# A nanobody against a bacterial DUF5659 domain

An aspartate on a helix stands out in this site on a bacterial DUF5659 domain-containing protein, placing a negative charge beside a hydrophobic patch. All structures and binding effects described here are computed estimates that experiments have yet to test.

Target sequence: MKNLPDQPETFSTADLGIAVFLITLGHELVRTNVIDQRRLVFHFRRKDNTDSLISKYLTGDAKAPAKKLFENYRSLRALAFAGTNNLK

Starting nanobody: QVQLQESGGGLVQAGGSLRLSCAASGNISSIYWLGWYRQAPGKEREFVAAITRSGTPNYADSVKGRFTISRDNAKNTVYLQMNSLKPEDTAVYYCASILFGYWGQGTQVTVSS

Backbone model:
Amino acid sequence: MKNLPDQPETFSTADLGIAVFLITLGHELVRTNVIDQRRLVFHFRRKDNTDSLISKYLTGDAKAPAKKLFENYRSLRALAFAGTNNLK
Amino acid sequence: QVQLQESGGGLVQAGGSLRLSCAASGNISSIYWLGWYRQAPGKEREFVAAITRSGTPNYADSVKGRFTISRDNAKNTVYLQMNSLKPEDTAVYYCASILFGYWGQGTQVTVSS
Repeated sequence: MKNLPDQPETFSTADLGIAVFLITLGHELVRTNVIDQRRLVFHFRRKDNTDSLISKYLTGDAKAPAKKLFENYRSLRALAFAGTNNLK
Repeated sequence: QVQLQESGGGLVQAGGSLRLSCAASGNISSIYWLGWYRQAPGKEREFVAAITRSGTPNYADSVKGRFTISRDNAKNTVYLQMNSLKPEDTAVYYCASILFGYWGQGTQVTVSS
């Protein structure tokens, strides 16, 4: 039995803030795709601590290197813009 | 596509209880993390509680010990049991597909002193 709904091999989100946070903390971005013809979904390789990191993000207790977080925000925002505009 | 429908809001006296429900539909990824946010007039929307499909709950500090989130995966429904309600809990409560940014229409909770 594999890929039960409660612990899938990938972690997927359309939230740019969560995606930036996960990349900054060393998660591997494995692919992206567009939904609703305008929003990018980020697919990460799940780690044992992925859900606990998201818990801290949601409660406001998460910590991340500030400069890297900002740099990754710029990079992922550019990727999201290119991905949604590259439906050509 | 995600659909979220809240119910169970209302008027209650301080110290009382309410139970909110949210019927959710969507693919497994989009409903993996479900939760509740709330927004009081003139304030920013704030996190209340979230639960994973596996049943792991998370709470804002302001509601820990008073609110309990749960879900029924067979019905794709998430619940928020709110006990020991305070006037500060007065807000519109929104069910959310947290990872994908989908929101319900909201349900009003008013706690009178």

Numbering is sequential along each chain and follows no antibody scheme. That aspartate is the target's Asp51, and the binder's CDR1 initially hydrogen bonds to it, while CDR3 lies along the target's Phe11 to Asp15. Each design edits the current lead, at first the starting nanobody, and is compared with it.

## CDR1 and CDR2 along the helix

Y32I/W33F replaces the CDR1 aromatics that hydrogen bond to the target's Asp51. Tyr32 also touches the target's Asp6, Pro8 and Arg46, and Trp33 its Ile54, Ser55 and Leu58. The pair is expected to hurt badly. No reliable binding pose emerges, perhaps because both side chains shrink and lose their polar groups.

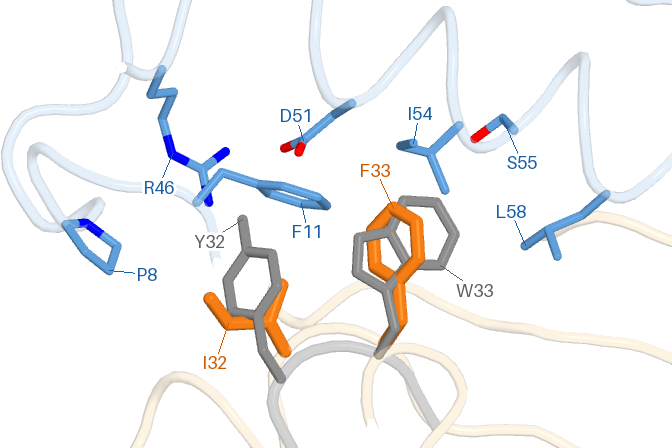
Y32I/W33F near target Pro8, Asp51 and Leu58, with old side chains gray, new ones orange and target residues blue. Each close-up shows one of several predicted models, with close polar atoms joined by dashes; the text goes by what most predictions agree on, which may be fewer bonds.

P57T changes a CDR2 proline with no lasting target contact. It is expected to help and becomes the current lead. Thr57 makes no lasting contact either. Trp33 gains the target's Phe11 but loses Ser55 and its Asp51 hydrogen bond, and Tyr32 leaves Arg46. These shifts do not explain the gain, though removing proline may let the loop settle differently.

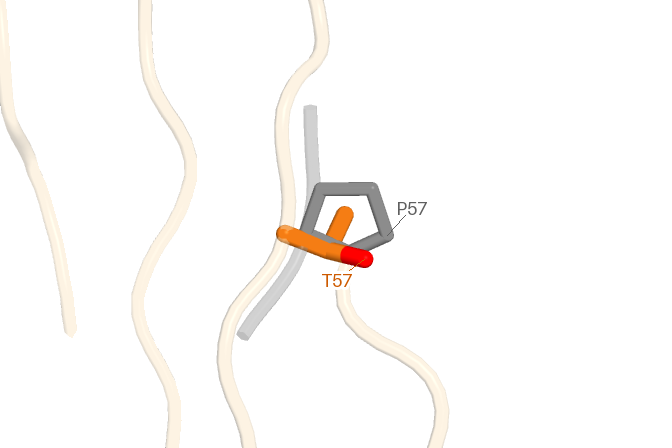
P57T, with no target residue near enough to draw.

## CDR3 and the strand

L99G removes a side chain resting on the target's Phe11 and Thr13, where the binder's backbone hydrogen bonds to Thr13, Ala14 and Asp15. This is expected to hurt severely. The backbone bonds survive, but the packing disappears and Tyr32 loses packing against Asp51. Leucine's hydrophobic bulk probably matters, and glycine may also loosen the loop.

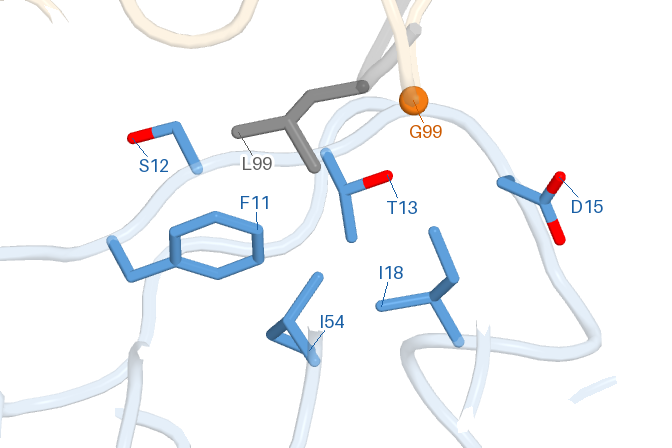
L99G beside target Phe11, Thr13 and Asp15.

L99I/F100N/G101F alters that leucine, the Phe100 covering the target's Ser12, Thr13, Ala14, Ile35 and Val41, and a glycine grazing its Arg39. The combination is expected to hurt greatly, and the model finds no dependable pose. A polar amide may suit that largely nonpolar patch poorly, but any of the edits could be responsible.

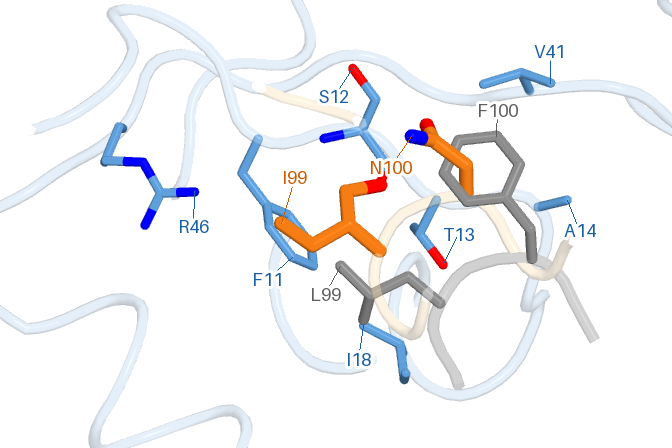
L99I and F100N near target Phe11, Thr13 and Val41.

## CDR1 and the N-terminal segment

In I28L/S29E, the outgoing Ile28 has no stable contact in the current lead, and Ser29 only brushes the target's Ser12. The edits are expected to help, and both are carried forward. Leu28 lies against the target's Pro5 and Pro8, and Glu29 against Pro8 and Ser12. The added contact may account for the gain, though neither edit is tested alone.

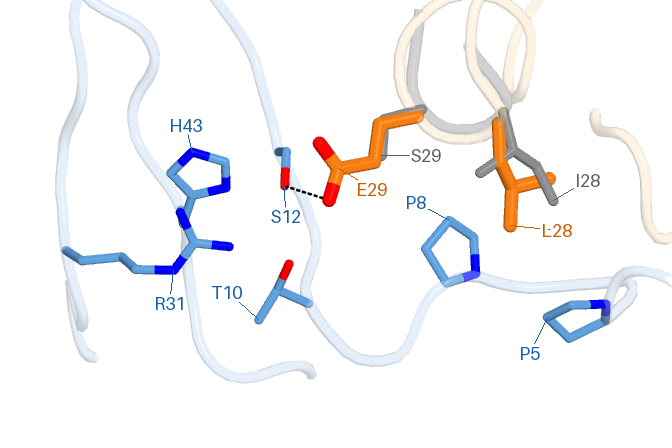
I28L/S29E near target Pro5, Pro8 and Ser12.

Y32F takes the hydroxyl from a tyrosine that now hydrogen bonds to the target's Gln7 and Asp51 and packs against Pro8 and Arg46. Small as it is, the edit is expected to hurt a great deal. Phe32 merely skims Gln7, while Glu29 loses Pro8 and Trp33 loses Phe11. A large ring without a polar tip seems to fit poorly among these polar groups.

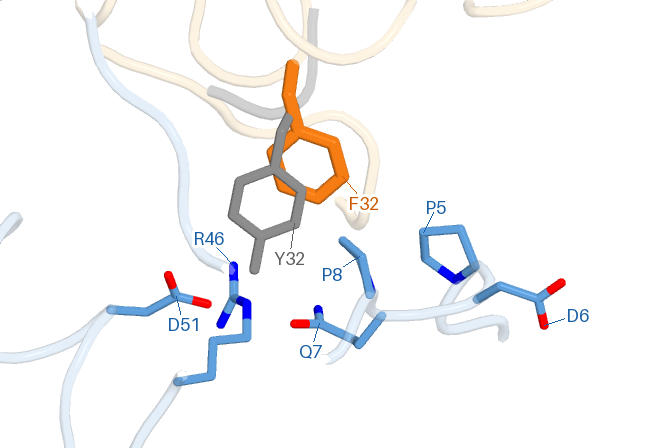
Y32F among target Gln7, Pro8, Arg46 and Asp51.

## The flanks of the site

R53K/F100Y edits Phe100 on the strand patch and CDR2's Arg53, which touches the target's Leu4 and Asp6 and hydrogen bonds to the Pro5 backbone. The design is expected to hurt binding. Lys53 retains only Asp6, Tyr100 loses Thr13 and Ala14, and Tyr102 no longer bonds to the target's Arg39. Either similar-looking replacement could be disturbing a close fit.

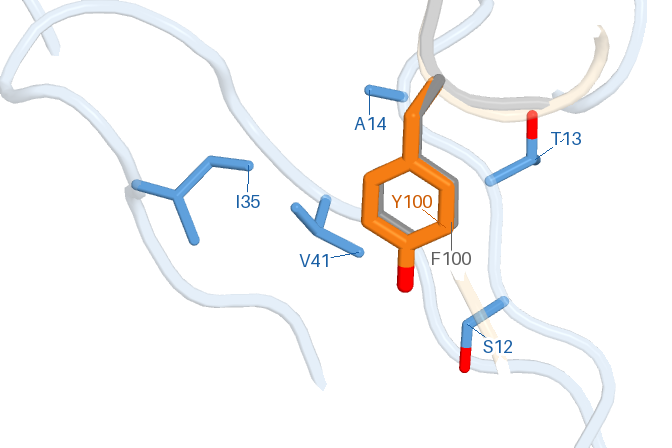
F100Y against target Ser12, Ile35 and Val41.

Y102E replaces a CDR3 tyrosine that hydrogen bonds to the target's Asp36 and Arg39. It is expected to make little difference, and the current lead stands. Glu102 forms a salt bridge with Arg39 but sits near the negative Asp36, so attraction and repulsion plausibly cancel.

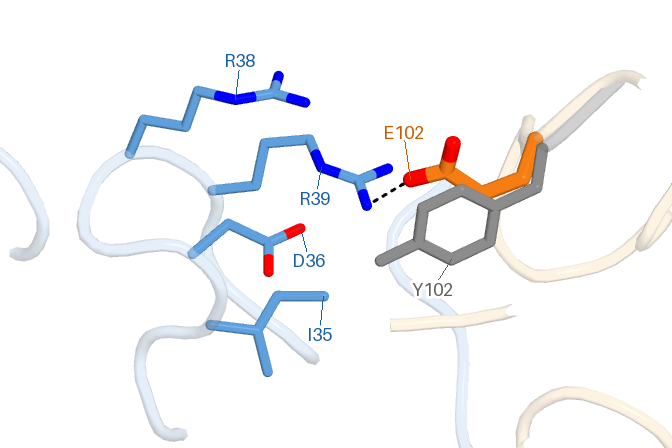
Y102E near target Asp36 and Arg39.

L28M/W33F/Y102D changes that tyrosine, the Leu28 on the target's Pro5 and Pro8, and the Trp33 spanning its Phe11, Asp51, Ile54 and Leu58. Together these are expected to hurt heavily. Met28 holds no contact, Phe33 keeps only Ile54 and Leu58, and Asp102 pairs with Arg39. Since an acid at 102 was tolerated, the CDR1 edits are likelier causes.

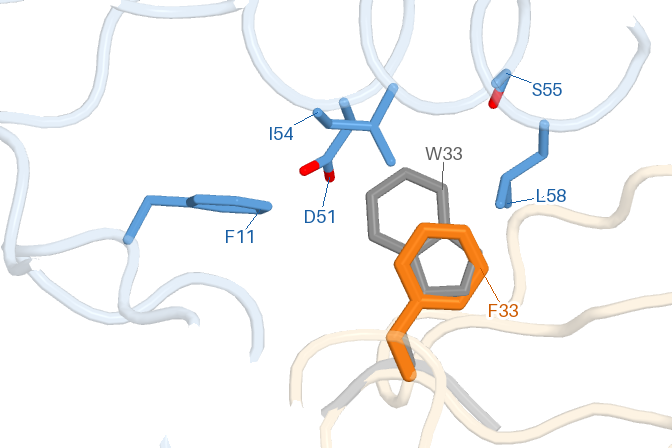
W33F near target Phe11, Ile54 and Leu58.

R53N shortens the arginine that reaches the target's Leu4, Pro5 and Asp6. This edit alone is expected to hurt sharply. Asn53 makes no steady contact, Tyr32 loses packing on Asp51, and Trp33 trades Phe11 for Ser55. Arginine's length and positive charge probably suit this pose beside the acidic Asp6.

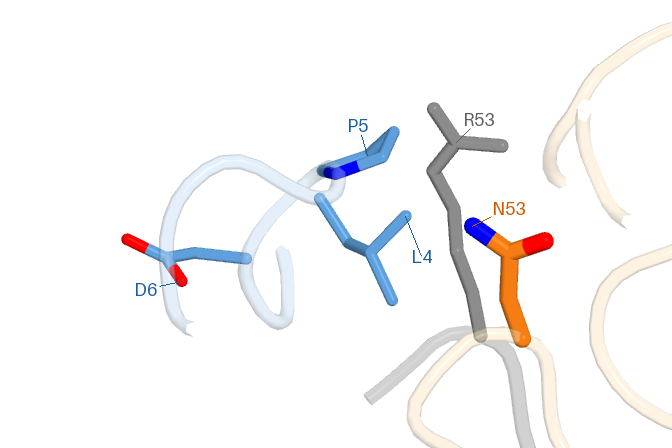
R53N beside target Leu4, Pro5 and Asp6.

## The helix face and its neighbors

W33Y/Y102F swaps aromatics at Trp33, which bridges the target's Phe11 and helix, and Tyr102, which bonds to its Asp36 and Arg39. The swap is expected to hurt. Tyr33 keeps Ile54 and Leu58 and hydrogen bonds to Ser55, but misses Phe11 and Asp51. Phe102 only rests on Arg39. The smaller ring at 33 and the missing hydroxyl at 102 may both contribute.

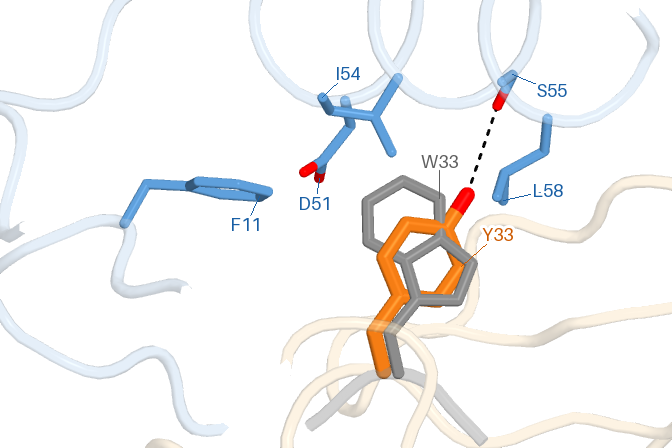
W33Y near target Ile54, Ser55 and Leu58.

W33N/N58L/L99M replaces Trp33 on the helix, Asn58 with its hydrogen bond to the target's Ser55, and Leu99 on the target's Phe11 and Thr13. It is expected to hurt considerably, leaving no credible pose. Losing tryptophan's broad surface is a plausible but unisolated cause.

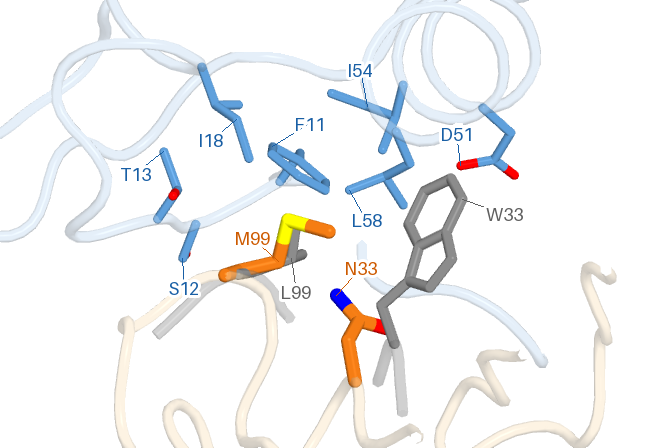
W33N and L99M near target Phe11, Ile54 and Leu58.

L28F/S54N/N58Y enlarges Leu28 on the target's Pro5 and Pro8, Ser54 on its Asp6, and Asn58 on its Ser55. These edits are expected to hurt. Phe28 touches Leu4, Gln7 and Pro8, Asn54 stays on Asp6, and Tyr58 meets Ser55 without a hydrogen bond. Trp33 regains its Asp51 bond, but Tyr32 loses its Gln7 bond and Asp51 packing, suggesting that the added bulk shifts CDR1.

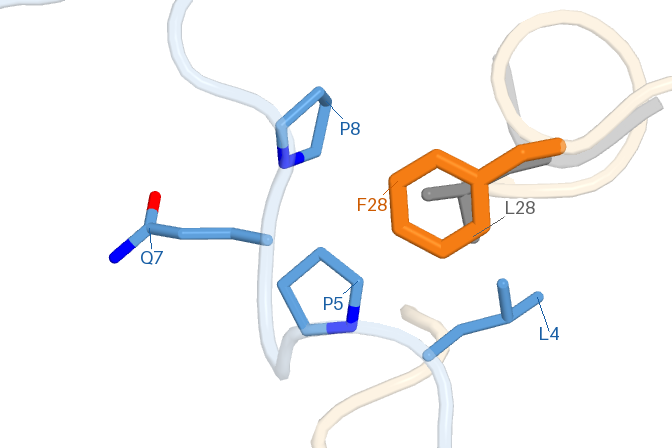
L28F near target Leu4, Gln7 and Pro8.

I98Y/F100L/Y102G reworks CDR3, where Ile98 touches the target's Leu58, Phe100 covers the strand patch and Tyr102 bonds to Asp36 and Arg39. It is expected to hurt substantially. No trustworthy pose remains, possibly because so much of the loop's contact surface changes at once.

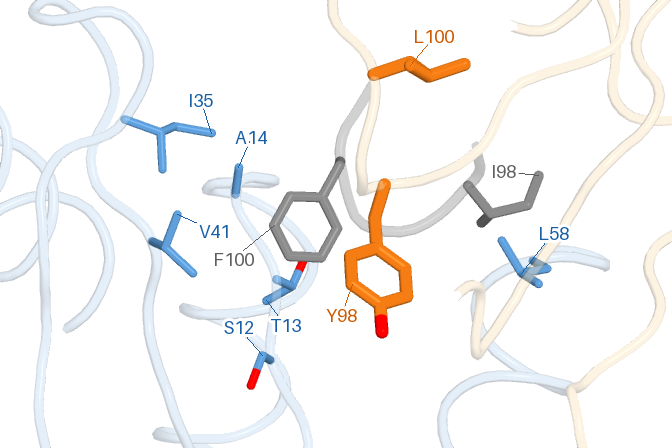
I98Y and F100L, overlaid on the earlier design's pose, near target Ile35, Val41 and Leu58.

## Around the target's Asp51 and Ser55

Y32V/N58S shrinks Tyr32, which bonds to the target's Gln7 and Asp51, and Asn58, which bonds to its Ser55. The pair is expected to be roughly neutral and is not kept. Val32 touches only Pro8, Ser58 preserves the Ser55 bond, and Trp33 bonds to Asp51 again while leaving Phe11. Valine may avoid the mismatch of a bare ring, or Ser58 may offset a loss.

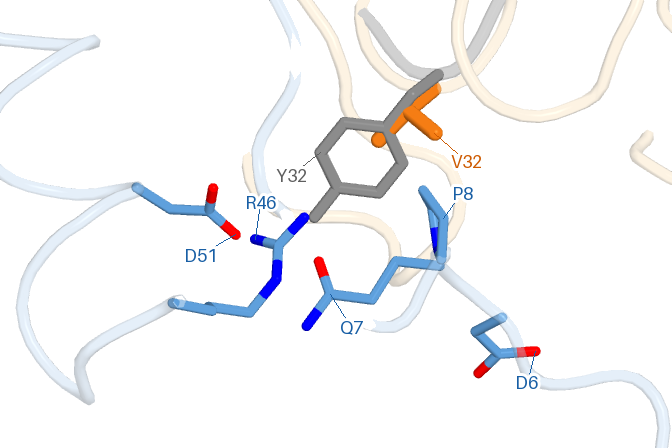
Y32V near target Pro8, Arg46 and Asp51.

L28P/T52A/N58S changes Leu28 on the target's Pro5 and Pro8, a CDR2 threonine grazing its Asp51, and Asn58 on its Ser55. This design is expected to help and becomes the current lead. Pro28 has no steady contact and Ala52 still grazes Asp51, while Ser58 bonds to the Ser55 backbone and touches Leu58. Tyr32 leaves Gln7, gains Phe11 and bonds to Arg46, and Trp33 bonds to Asp51. Closer seating on the helix may be the reason, though no single edit can be credited.

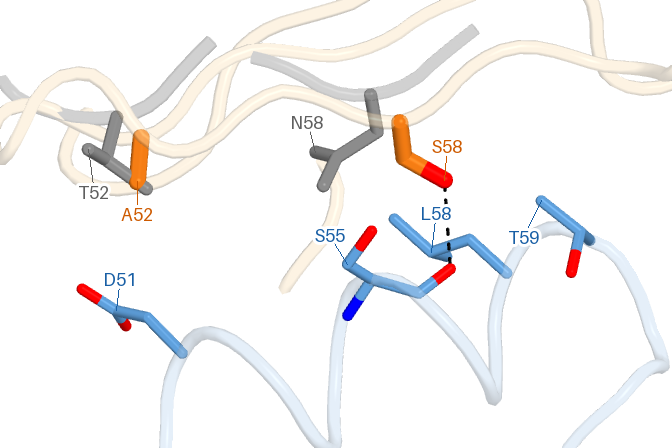
T52A and N58S near target Asp51, Ser55 and Leu58.

S54K/F100L replaces Ser54, now hydrogen bonded to the target's Asp51, and Phe100 on the strand patch. The change is expected to hurt. Despite its opposite charge, Lys54 hardly reaches Asp51, and Leu100 keeps only the backbone bond to Arg39. These losses seem to outweigh relief of a like-charge contact between the binder's Asp61 and the target's Asp61.

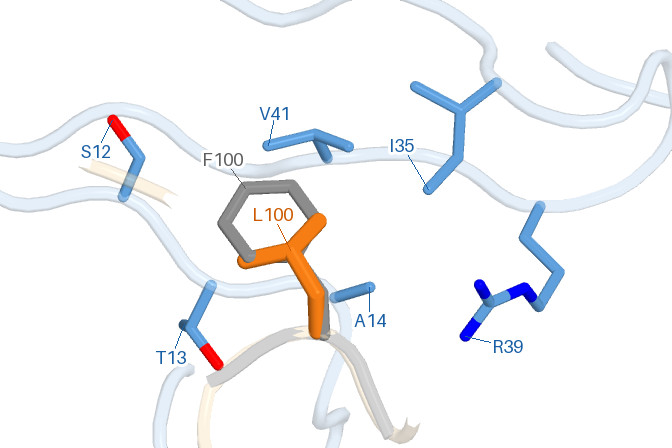
F100L near target Ala14, Ile35 and Val41.

## What the target wants

The best design carries I28P/S29E/T52A/P57T/N58S. It is predicted to bind far better than the start, with a confidently modelled interface.

Final nanobody: QVQLQESGGGLVQAGGSLRLSCAASGNPESIYWLGWYRQAPGKEREFVAAIARSGTTSYADSVKGRFTISRDNAKNTVYLQMNSLKPEDTAVYYCASILFGYWGQGTQVTVSS

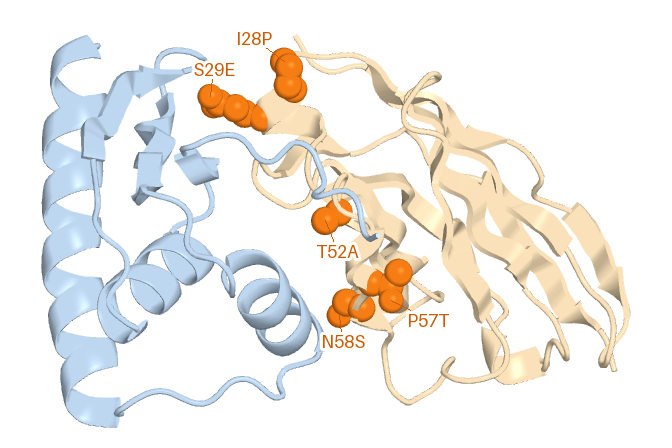
The final complex, with the target pale blue, the binder pale orange and side chains that differ from the start as orange spheres.

On the helix, the predictions favor large aromatics that can hydrogen bond: the binder's Trp33 over the target's Phe11, Asp51, Ile54 and Leu58, and Tyr32 against its Arg46 and Asp51. Small polar residues fit nearby, with Ser54 bonding to the target's Asp51 and Ser58 to its Ser55. Along the strand, they favor hydrophobic Leu99 and Phe100, supported by backbone hydrogen bonds. Position 102 accepts tyrosine or glutamate beside the target's Arg39.

Away from these contacts, the predictions favor threonine over proline at 57, and keeping Arg53, although its contacts do not persist in the final model. They argue against phenylalanine at 32, asparagine at 53 and glycine at 99. Every design replacing Trp33 or Phe100 also fares worse, though always alongside other edits.